Side-chain swaps in a minibinder for a bacterial putative flavin-nucleotide-binding protein

The target is a putative flavin-nucleotide-binding protein from bacteria.

Target sequence: MTVGLLTPEVAAEIDSAVLCWMATSDDAGRPSVSPKEMFLVYDAERLLIAEIASPRSMRNVRQNAQVCVSVLDIFLQRGHKMEGTCRIVSPEDADFEELSAPLQEMAGSFEVRHVFELTVTRLTPILAPSYVKHPERTEAYFRENAYQAYGVRPVDGQ

Starting binder: SRREGMSPAQLAIYERYQASPRRPRYLLGEAKVILERYKARHGVSEDEQELLLASIVVALYLLGPEEARRIFLGE

Computed backbone of the complex, before any changes:
Amino acid sequence: MTVGLLTPEVAAEIDSAVLCWMATSDDAGRPSVSPKEMFLVYDAERLLIAEIASPRSMRNVRQNAQVCVSVLDIFLQRGHKMEGTCRIVSPEDADFEELSAPLQEMAGSFEVRHVFELTVTRLTPILAPSYVKHPERTEAYFRENAYQAYGVRPVDGQ
Amino acid sequence: SRREGMSPAQLAIYERYQASPRRPRYLLGEAKVILERYKARHGVSEDEQELLLASIVVALYLLGPEEARRIFLGE
């Protein structure tokens, strides 16, 4: 069994995302998807997500530990889908301080109430077809195309 | 220094986060200010707060603090 799906390159892509989308379901299979903004790759196996005020995600994970988390860069049209099992790490758990410390640094004045610890067992790229069909295209190409398509421009000099 | 007392593993994570270009250090601090001021003026359920925070973070990231304050606080 391959261990450590979150290679340094993958971790850098995940850490650069502004949001991740955390998919959970209850024990009847009813899905929920919610955005999370405070997350990081802890090591080659684990993504950590801060729980600030996520009662539905908390309830679902308690009933069904199977979770899917995705990240996407809409300008580069690429990202990753991470599947695995999620543990809720509470302040009473011996490893809470270890796992929450880097999230708390990221969170600043937000209180990290729990940690969603995702152990990643499947990693799937999300890629626009152009990455496969036209491997010579650069990140600059994708960004320029997205700027035009979305009708936006980066703020230069800022 | 925040680095004092960290294990080697925690320090590596901290340094990777600090080097990340996606998260200016002030981003989440400003998001907290906007969120709390918004909640002080409006009824926001716990379910709604999660989406609101994500929207504030995106607005700060893409548009900057002045425009985010205009959108959410009506400057």
């Amino acid at each position: 069994m391959t261990v450590g799906l979150l290679t340094p390159e993958v971790a850098a892509e995940i850490d650069s995302a502004v949001l991740c989308w955390m998919a959970t379901s209850d024990d009847a299979g009813r899905p929920s998807v919610s955005p999370k903004e405070m997350f990081l790759v802890y090591d080659a196996e684990r993504l950590l997500i801060a729980e600030i005020a996520s009662p539905r995600s908390m309830r679902n994970v308690r009933q069904n530990a199977q979770v899917c988390v995705s990240v996407l860069d809409i300008f580069l049209q690429r990202g990753h889908k991470m599947e695995g099992t999620c543990r809720i790490v509470s302040p009473e758990d011996a490893d809470f301080e270890e796992l929450s410390a880097p999230l708390q640094e990221m969170a600043g004045s937000f209180e990290v109430r729990h940690v969603f610890e995702l152990t990643v067992t499947r990693l799937t790229p999300i890629l626009a077809p152009s990455y496969v069909k036209h491997p010579e295209r650069t990140e600059a190409y994708f960004r320029e195309n997205a700027y035009q398509a979305y009708g936006v421009r980066p703020v230069d000099g800022q | 220094s925040r680095r004092e007392g960290m294990s080697p593993a925690q320090l590596a994570i901290y340094e990777r986060y600090q080097a990340s270009p996606r998260r200016p250090r002030y981003l989440l601090g400003e998001a907290k200010v906007i969120l709390e001021r918004y909640k002080a003026r409006h009824g926001v359920s716990e379910d709604e707060q999660e989406l609101l925070l994500a929207s504030i973070v995106v607005a700060l990231y893409l548009l900057g603090p002045e425009e985010a304050r205009r959108i959410f606080l009506g400057e």

All structures and effects on binding described here are a prediction model's best guesses, and none has been measured.

The first mutant is R23->K + D47->A. In the starting binder, R23 hydrogen-bonds to the backbone of the target's E37, and D47 forms a salt bridge with its R56. One would expect this mutant to bind much more weakly than the parent sequence. It has no reliable placement on the target, and either swap could be responsible.

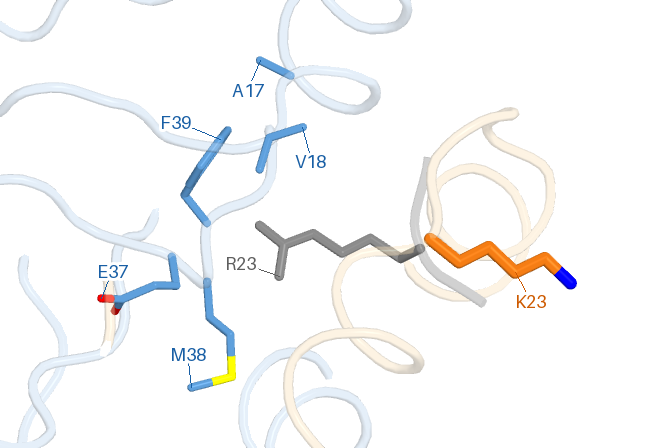
R23->K near the target's E37, M38 and F39, with the old side chain gray, the new one orange and target residues blue. Here and below, any dashes link polar atoms that lie close in one sampled model; only those that persist from model to model count as bonds in the text.

In I13->M + L51->E, the old isoleucine rests against the target's L40 and Y42, and the leucine against its P35. Predicted binding drops sharply, and the complex becomes uncertain. A charge at a nonpolar contact may be costly, though the methionine cannot be cleared.

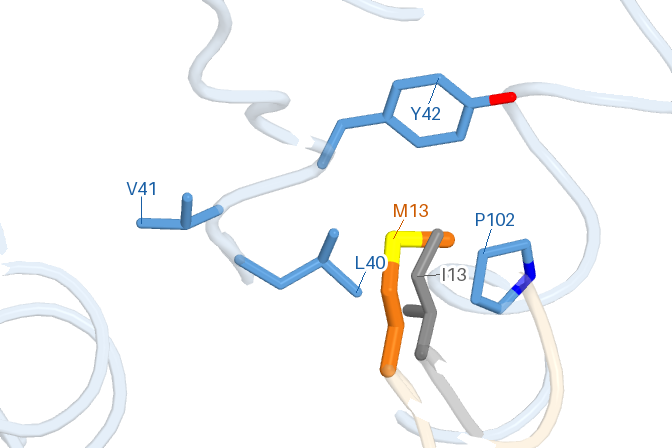
I13->M beside the target's L40, V41 and Y42.

L28->M + L53->F alters leucines that touch the target's M38 and M106, and its E37 and F110, respectively. The pair is predicted to reduce affinity. Both positions remain hydrophobic, and no dependable structure explains the loss.

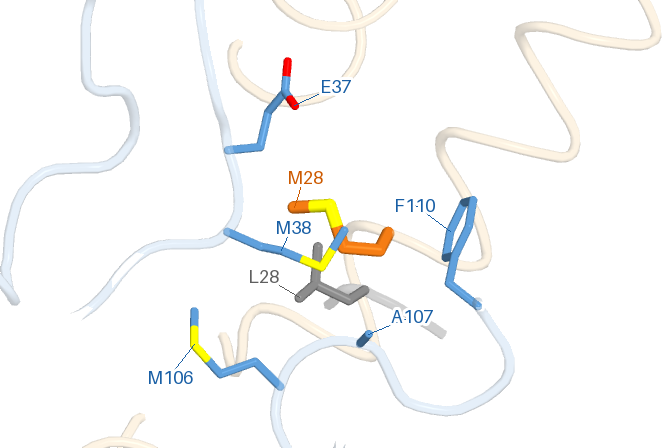
L28->M among the target's M38, M106 and F110.

R22->T + D47->E replaces an arginine lying against the target's S16 and the aspartate paired with its R56. The modelled interface is plausibly more stable. T22 keeps the S16 contact, E47 only grazes the target's P55, and the binder's R2, R3 and M6 gain contacts around the target's P102 to E105. The swapped residues' own contacts do not explain the gain. This mutant becomes the parent sequence.

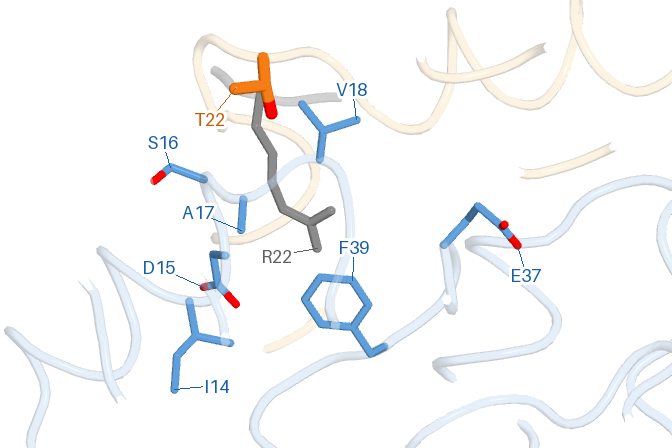
R22->T near the target's D15, S16 and A17.

Next comes K32->W + E46->Y + Y61->L. K32 lies against the target's S109 and F110, E46 touches its P55 and pairs with its R113, and Y61 covers its V18. One would expect far weaker binding. The model cannot settle on an arrangement, so the damage cannot be traced to one swap.

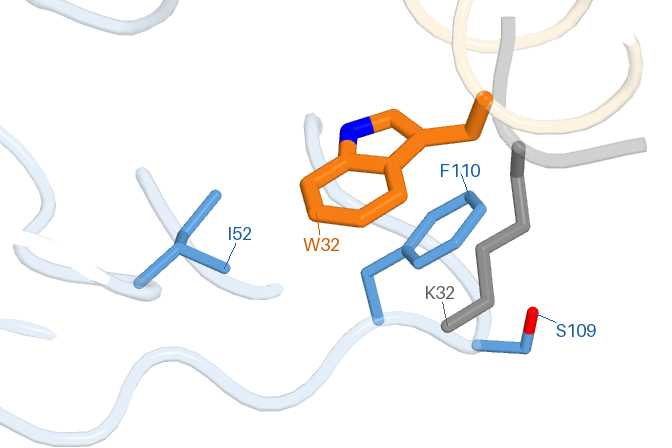
K32->W beside the target's S109 and F110.

In R3->K + Y14->I + K32->I, the outgoing R3 and Y14 both meet the target's E105, while K32 meets its S109 and F110. Computed binding falls steeply. Again no trustworthy complex emerges to show why.

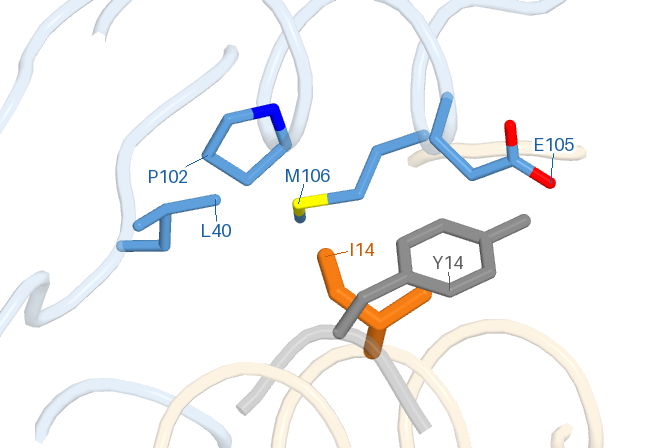
Y14->I near the target's P102, E105 and M106.

R16->Y + L35->F + E50->D changes the binder's partners for the target's D15 (a salt bridge), F110 (a nonpolar contact), and K36 and S54 (a salt bridge and a hydrogen bond). The predicted loss of affinity is large. F35 still meets F110, and D50 keeps K36 but trades S54 for the target's S34. Y16 finds nothing to replace its salt bridge, which may add to the cost of losing contacts at the binder's N terminus.

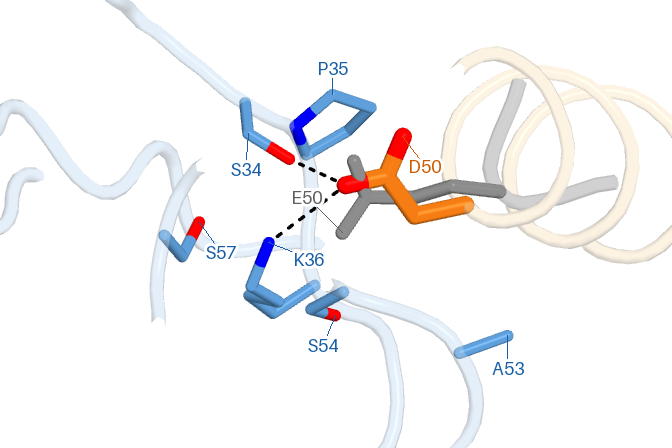
E50->D among the target's S34, K36 and S54.

S20->K + P24->K + G29->D involves little-used positions: S20 brushes the target's D15 and S16, while P24 and G29 have no lasting contact. The interface is plausibly more stable in the model, and the binder shifts. K20 forms a salt bridge with D15, while K24 hydrogen-bonds to the backbone of the target's A17, V18 and E37 and lies along its M106. D29 merely skims the target's G108 and S109. The lysines probably help by reaching acceptors that shorter residues cannot. All three swaps enter the parent sequence.

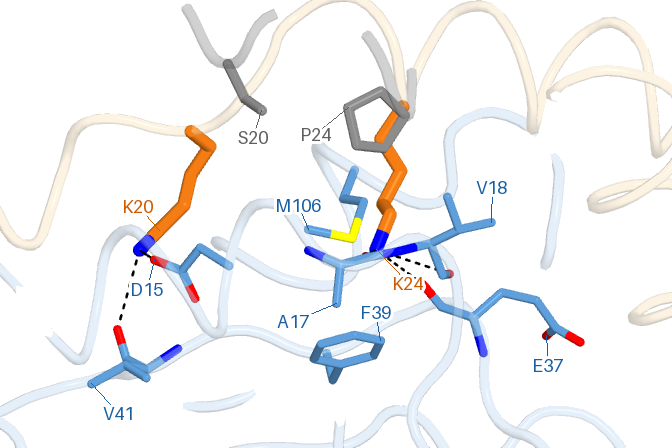
P24->K and S20->K near the target's D15, A17, V18 and E37.

In Y17->Q + E50->L, the tyrosine hydrogen-bonds to the backbone of the target's L6 and touches its A11, V41 and D43, while the glutamate engages its K36 and S54. One would expect this mutant to bind much more weakly. Its placement is unreliable, but losing both a broad ring and a salt bridge is a likely cause.

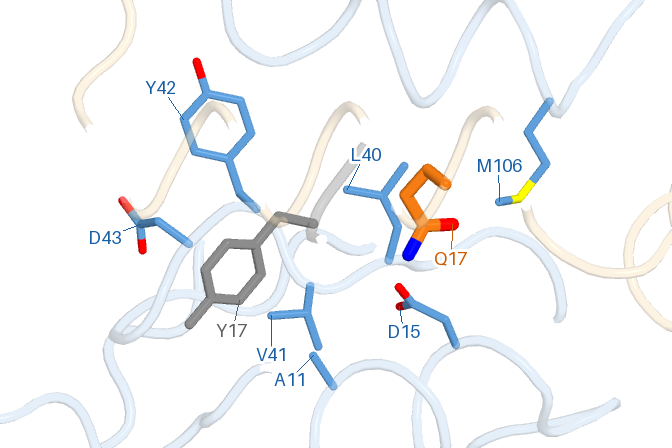
Y17->Q laid onto the parent's pose, near the target's A11, V41 and D43.

K20->Y + K24->V replaces the lysines that engage the target's D15 and its backbone at A17, V18 and E37. Predicted binding drops. Neither newcomer holds a steady contact, which suggests that this region suits long, positively charged donors better than an aromatic or short branched side chain.

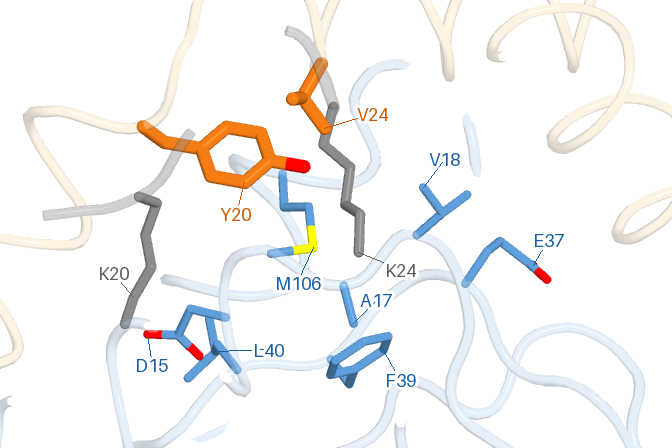
K24->V and K20->Y near the target's D15, V18 and E37.

In L28->Y + K32->Y, the leucine sits against the target's M38 and M106, and the lysine touches its F110 and bonds to its S109 backbone. The change is computed to be roughly neutral for affinity. Y28 keeps its neighbours and adds a hydrogen bond to the target's E37 backbone, and Y32 lies against S109 and F110. The binder's K24 loses its bonds to E37 and V18, however, so gains and losses may cancel. The parent sequence stays.

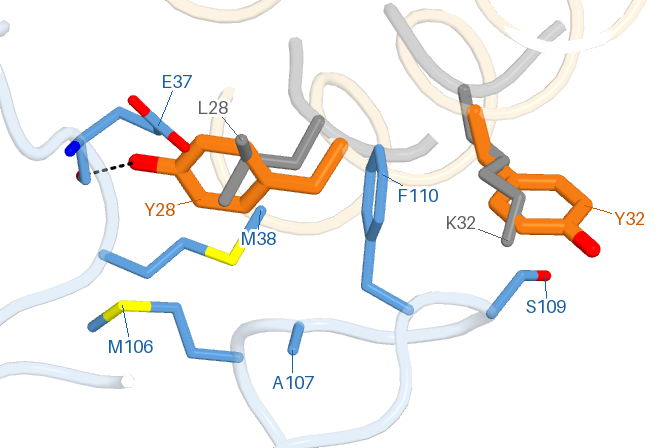
L28->Y and K32->Y with the target's E37, M38, M106, S109 and F110.

K32->S + E46->F + L53->A alters residues touching the target's S109 and F110, its P55, and its E37 and F110, respectively. The modelled interface is plausibly far less stable. F46 spreads over the target's A53, P55 and R113, but S32 lacks the hydrogen bond to S109 and A53 on the binder no longer reaches E37. The binder's A54 also loses its hold on the target's L19 and E37. Added bulk at the edge apparently cannot offset a loosened centre.

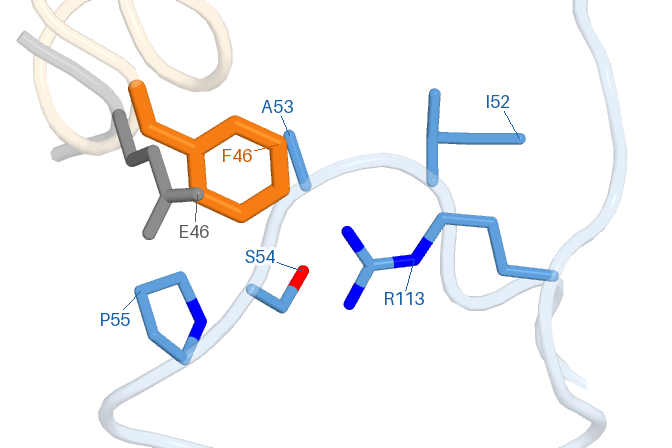
E46->F near the target's A53, P55 and R113.

L35->S + L53->E exchanges leucines that both touch the target's F110, with L53 also meeting its E37. One would expect much weaker binding. S35 loses contact, and E53 still touches F110 but brings its negative charge close to E37. Poorer cover for the ring and like-charge repulsion probably both contribute.

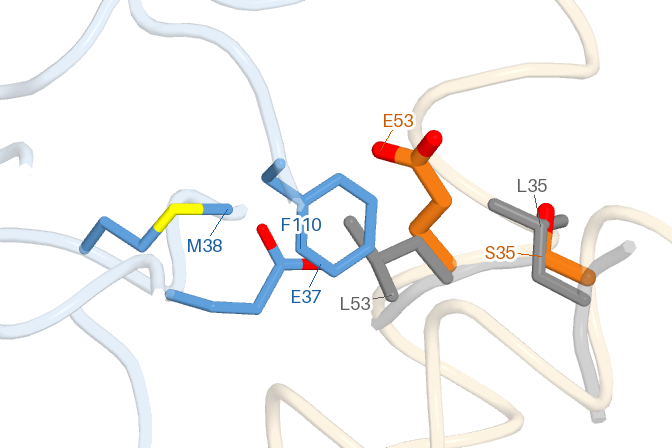
L53->E and L35->S around the target's E37, M38 and F110.

In K32->Y + E46->P, the lysine again starts at the target's S109 and F110, and the glutamate at its P55. Predicted binding rises. Y32 and P46 keep those neighbours, although the hydrogen bond to S109 goes. The contacts offer no clear explanation, but proline may steady the start of the binder's second helix. Both swaps join the parent sequence.

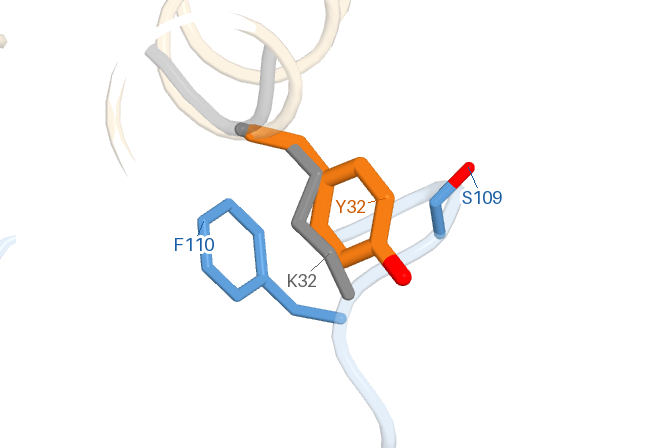
K32->Y beside the target's S109 and F110.

R16->I + P21->I + Y32->K replaces an arginine paired with the target's D15, a proline without steady contact, and the tyrosine at the target's S109 and F110. The combination is predicted to enhance affinity. I16 nestles against the target's P8, A11, A12 and D15, I21 covers its P102, E105 and M106, and K32 recovers the bond to S109. The binder's A9 and A12 also reach P8. Broader hydrophobic burial likely outweighs the lost salt bridge, and this mutant becomes the parent sequence.

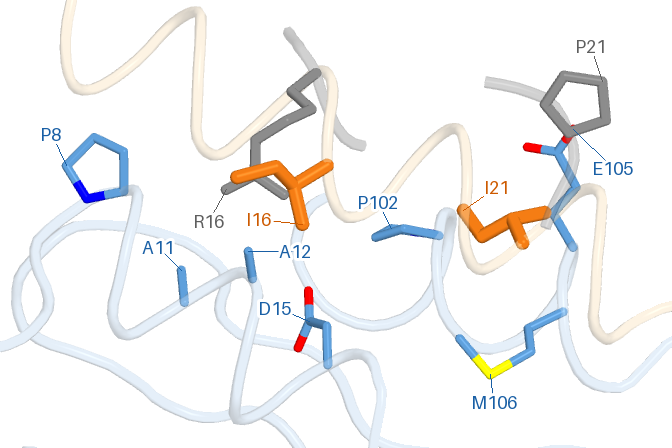
R16->I and P21->I with the target's P8, A11, A12, D15, P102, E105 and M106.

In I21->Y + R25->T, the isoleucine occupies the target's P102, E105 and M106 patch, whose edge R25 only brushes. The computed interface is plausibly much less stable. Y21 touches the target's L40 and M106 and bonds to its P102 backbone, and T25 bonds to its M106 backbone. The binder's A12 and I13 lose contacts, however, so the larger ring may be levering the helix out of place.

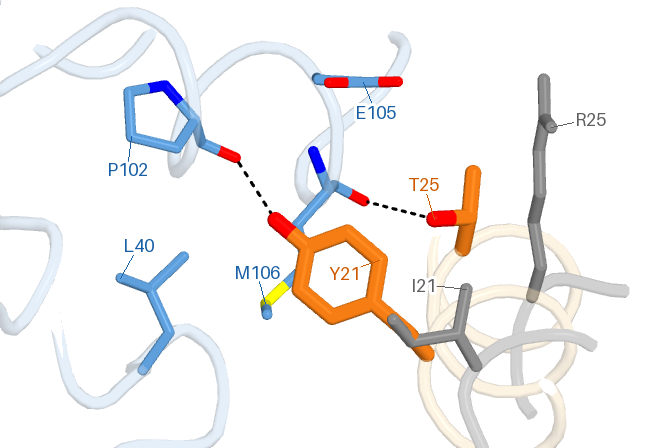
I21->Y and R25->T near the target's L40, P102, E105 and M106, with the old binder laid onto the new pose.

R2->K + R25->Q + L53->F changes arginines that graze the target's E98 and its E105 and M106, along with the leucine at its E37 and F110. One would expect weaker binding. Yet K2 hydrogen-bonds to the target's Y42, Q25 bonds to its E105 backbone, and F53 adds its M38. These contacts do not explain the decline, though both mutants containing F53 fare worse, hinting at a poor fit.

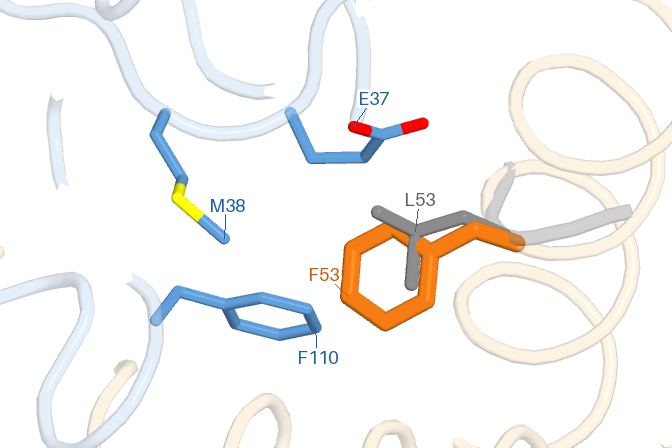
L53->F among the target's E37, M38 and F110.

In L53->M + Y61->H, the leucine meets the target's E37 and F110, and the tyrosine its V18. Predicted binding stays about level. M53 retains F110 but not E37, and H61 still covers V18, so similar shapes seem tolerated. Neither swap is carried forward.

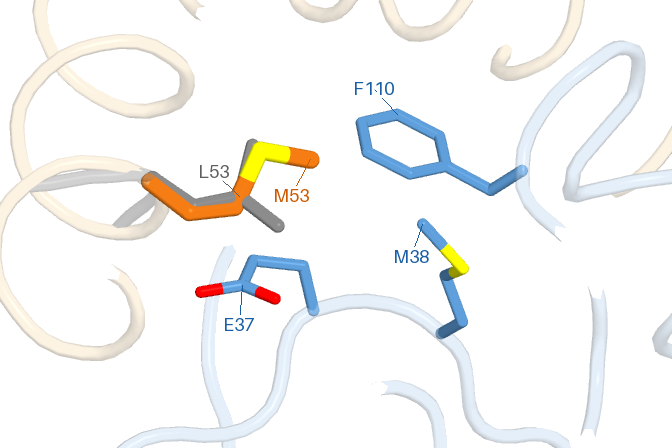
L53->M beside the target's E37, M38 and F110.

The best design carries R16->I + S20->K + P21->I + R22->T + P24->K + G29->D + E46->P + D47->E. It is predicted, with a confidently modelled interface, to bind far better than the starting binder.

Final binder: SRREGMSPAQLAIYEIYQAKITRKRYLLDEAKVILERYKARHGVSPEEQELLLASIVVALYLLGPEEARRIFLGE

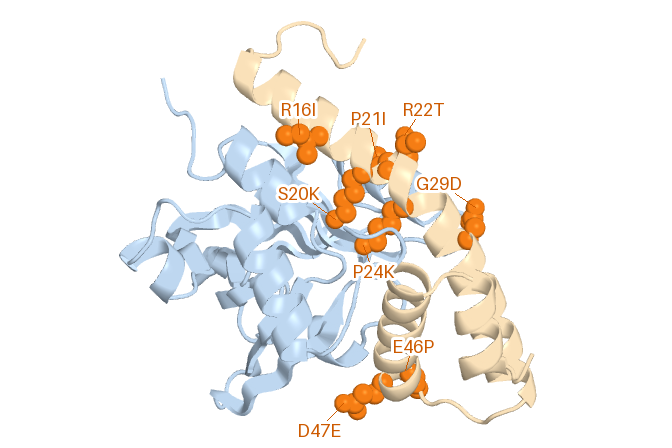
The final complex, with the target pale blue, the binder pale orange and side chains that differ from the start as orange spheres.

The predictions favor a first helix that combines nonpolar cover with long hydrogen-bond donors, although no swap is tested alone. The binder's I13 and I16 cover the surface around the target's P8, Y17 lies against its L40 and Y42, and I21 and L28 flank its M106. Lysines suit binder positions 20 and 24, where they reach the target's D15 and its backbone at V18, E37 and F39. At position 32, lysine or tyrosine can sit against the target's F110.

Around that ring, the predictions favor leucine at binder position 35 and leucine or methionine at 53. On the second helix, they favor keeping E50 for the target's K36 and S54, nonpolar L51, A54 and V58 over its P35 and L19, and a ring at 61 for its V18. P46 and E47 suit its P55 and R56. They argue against acids at binder positions 51 and 53, shrinking the residues around the target's F110, and large rings at binder positions 16, 21, 46 and 53, even where those rings add contacts.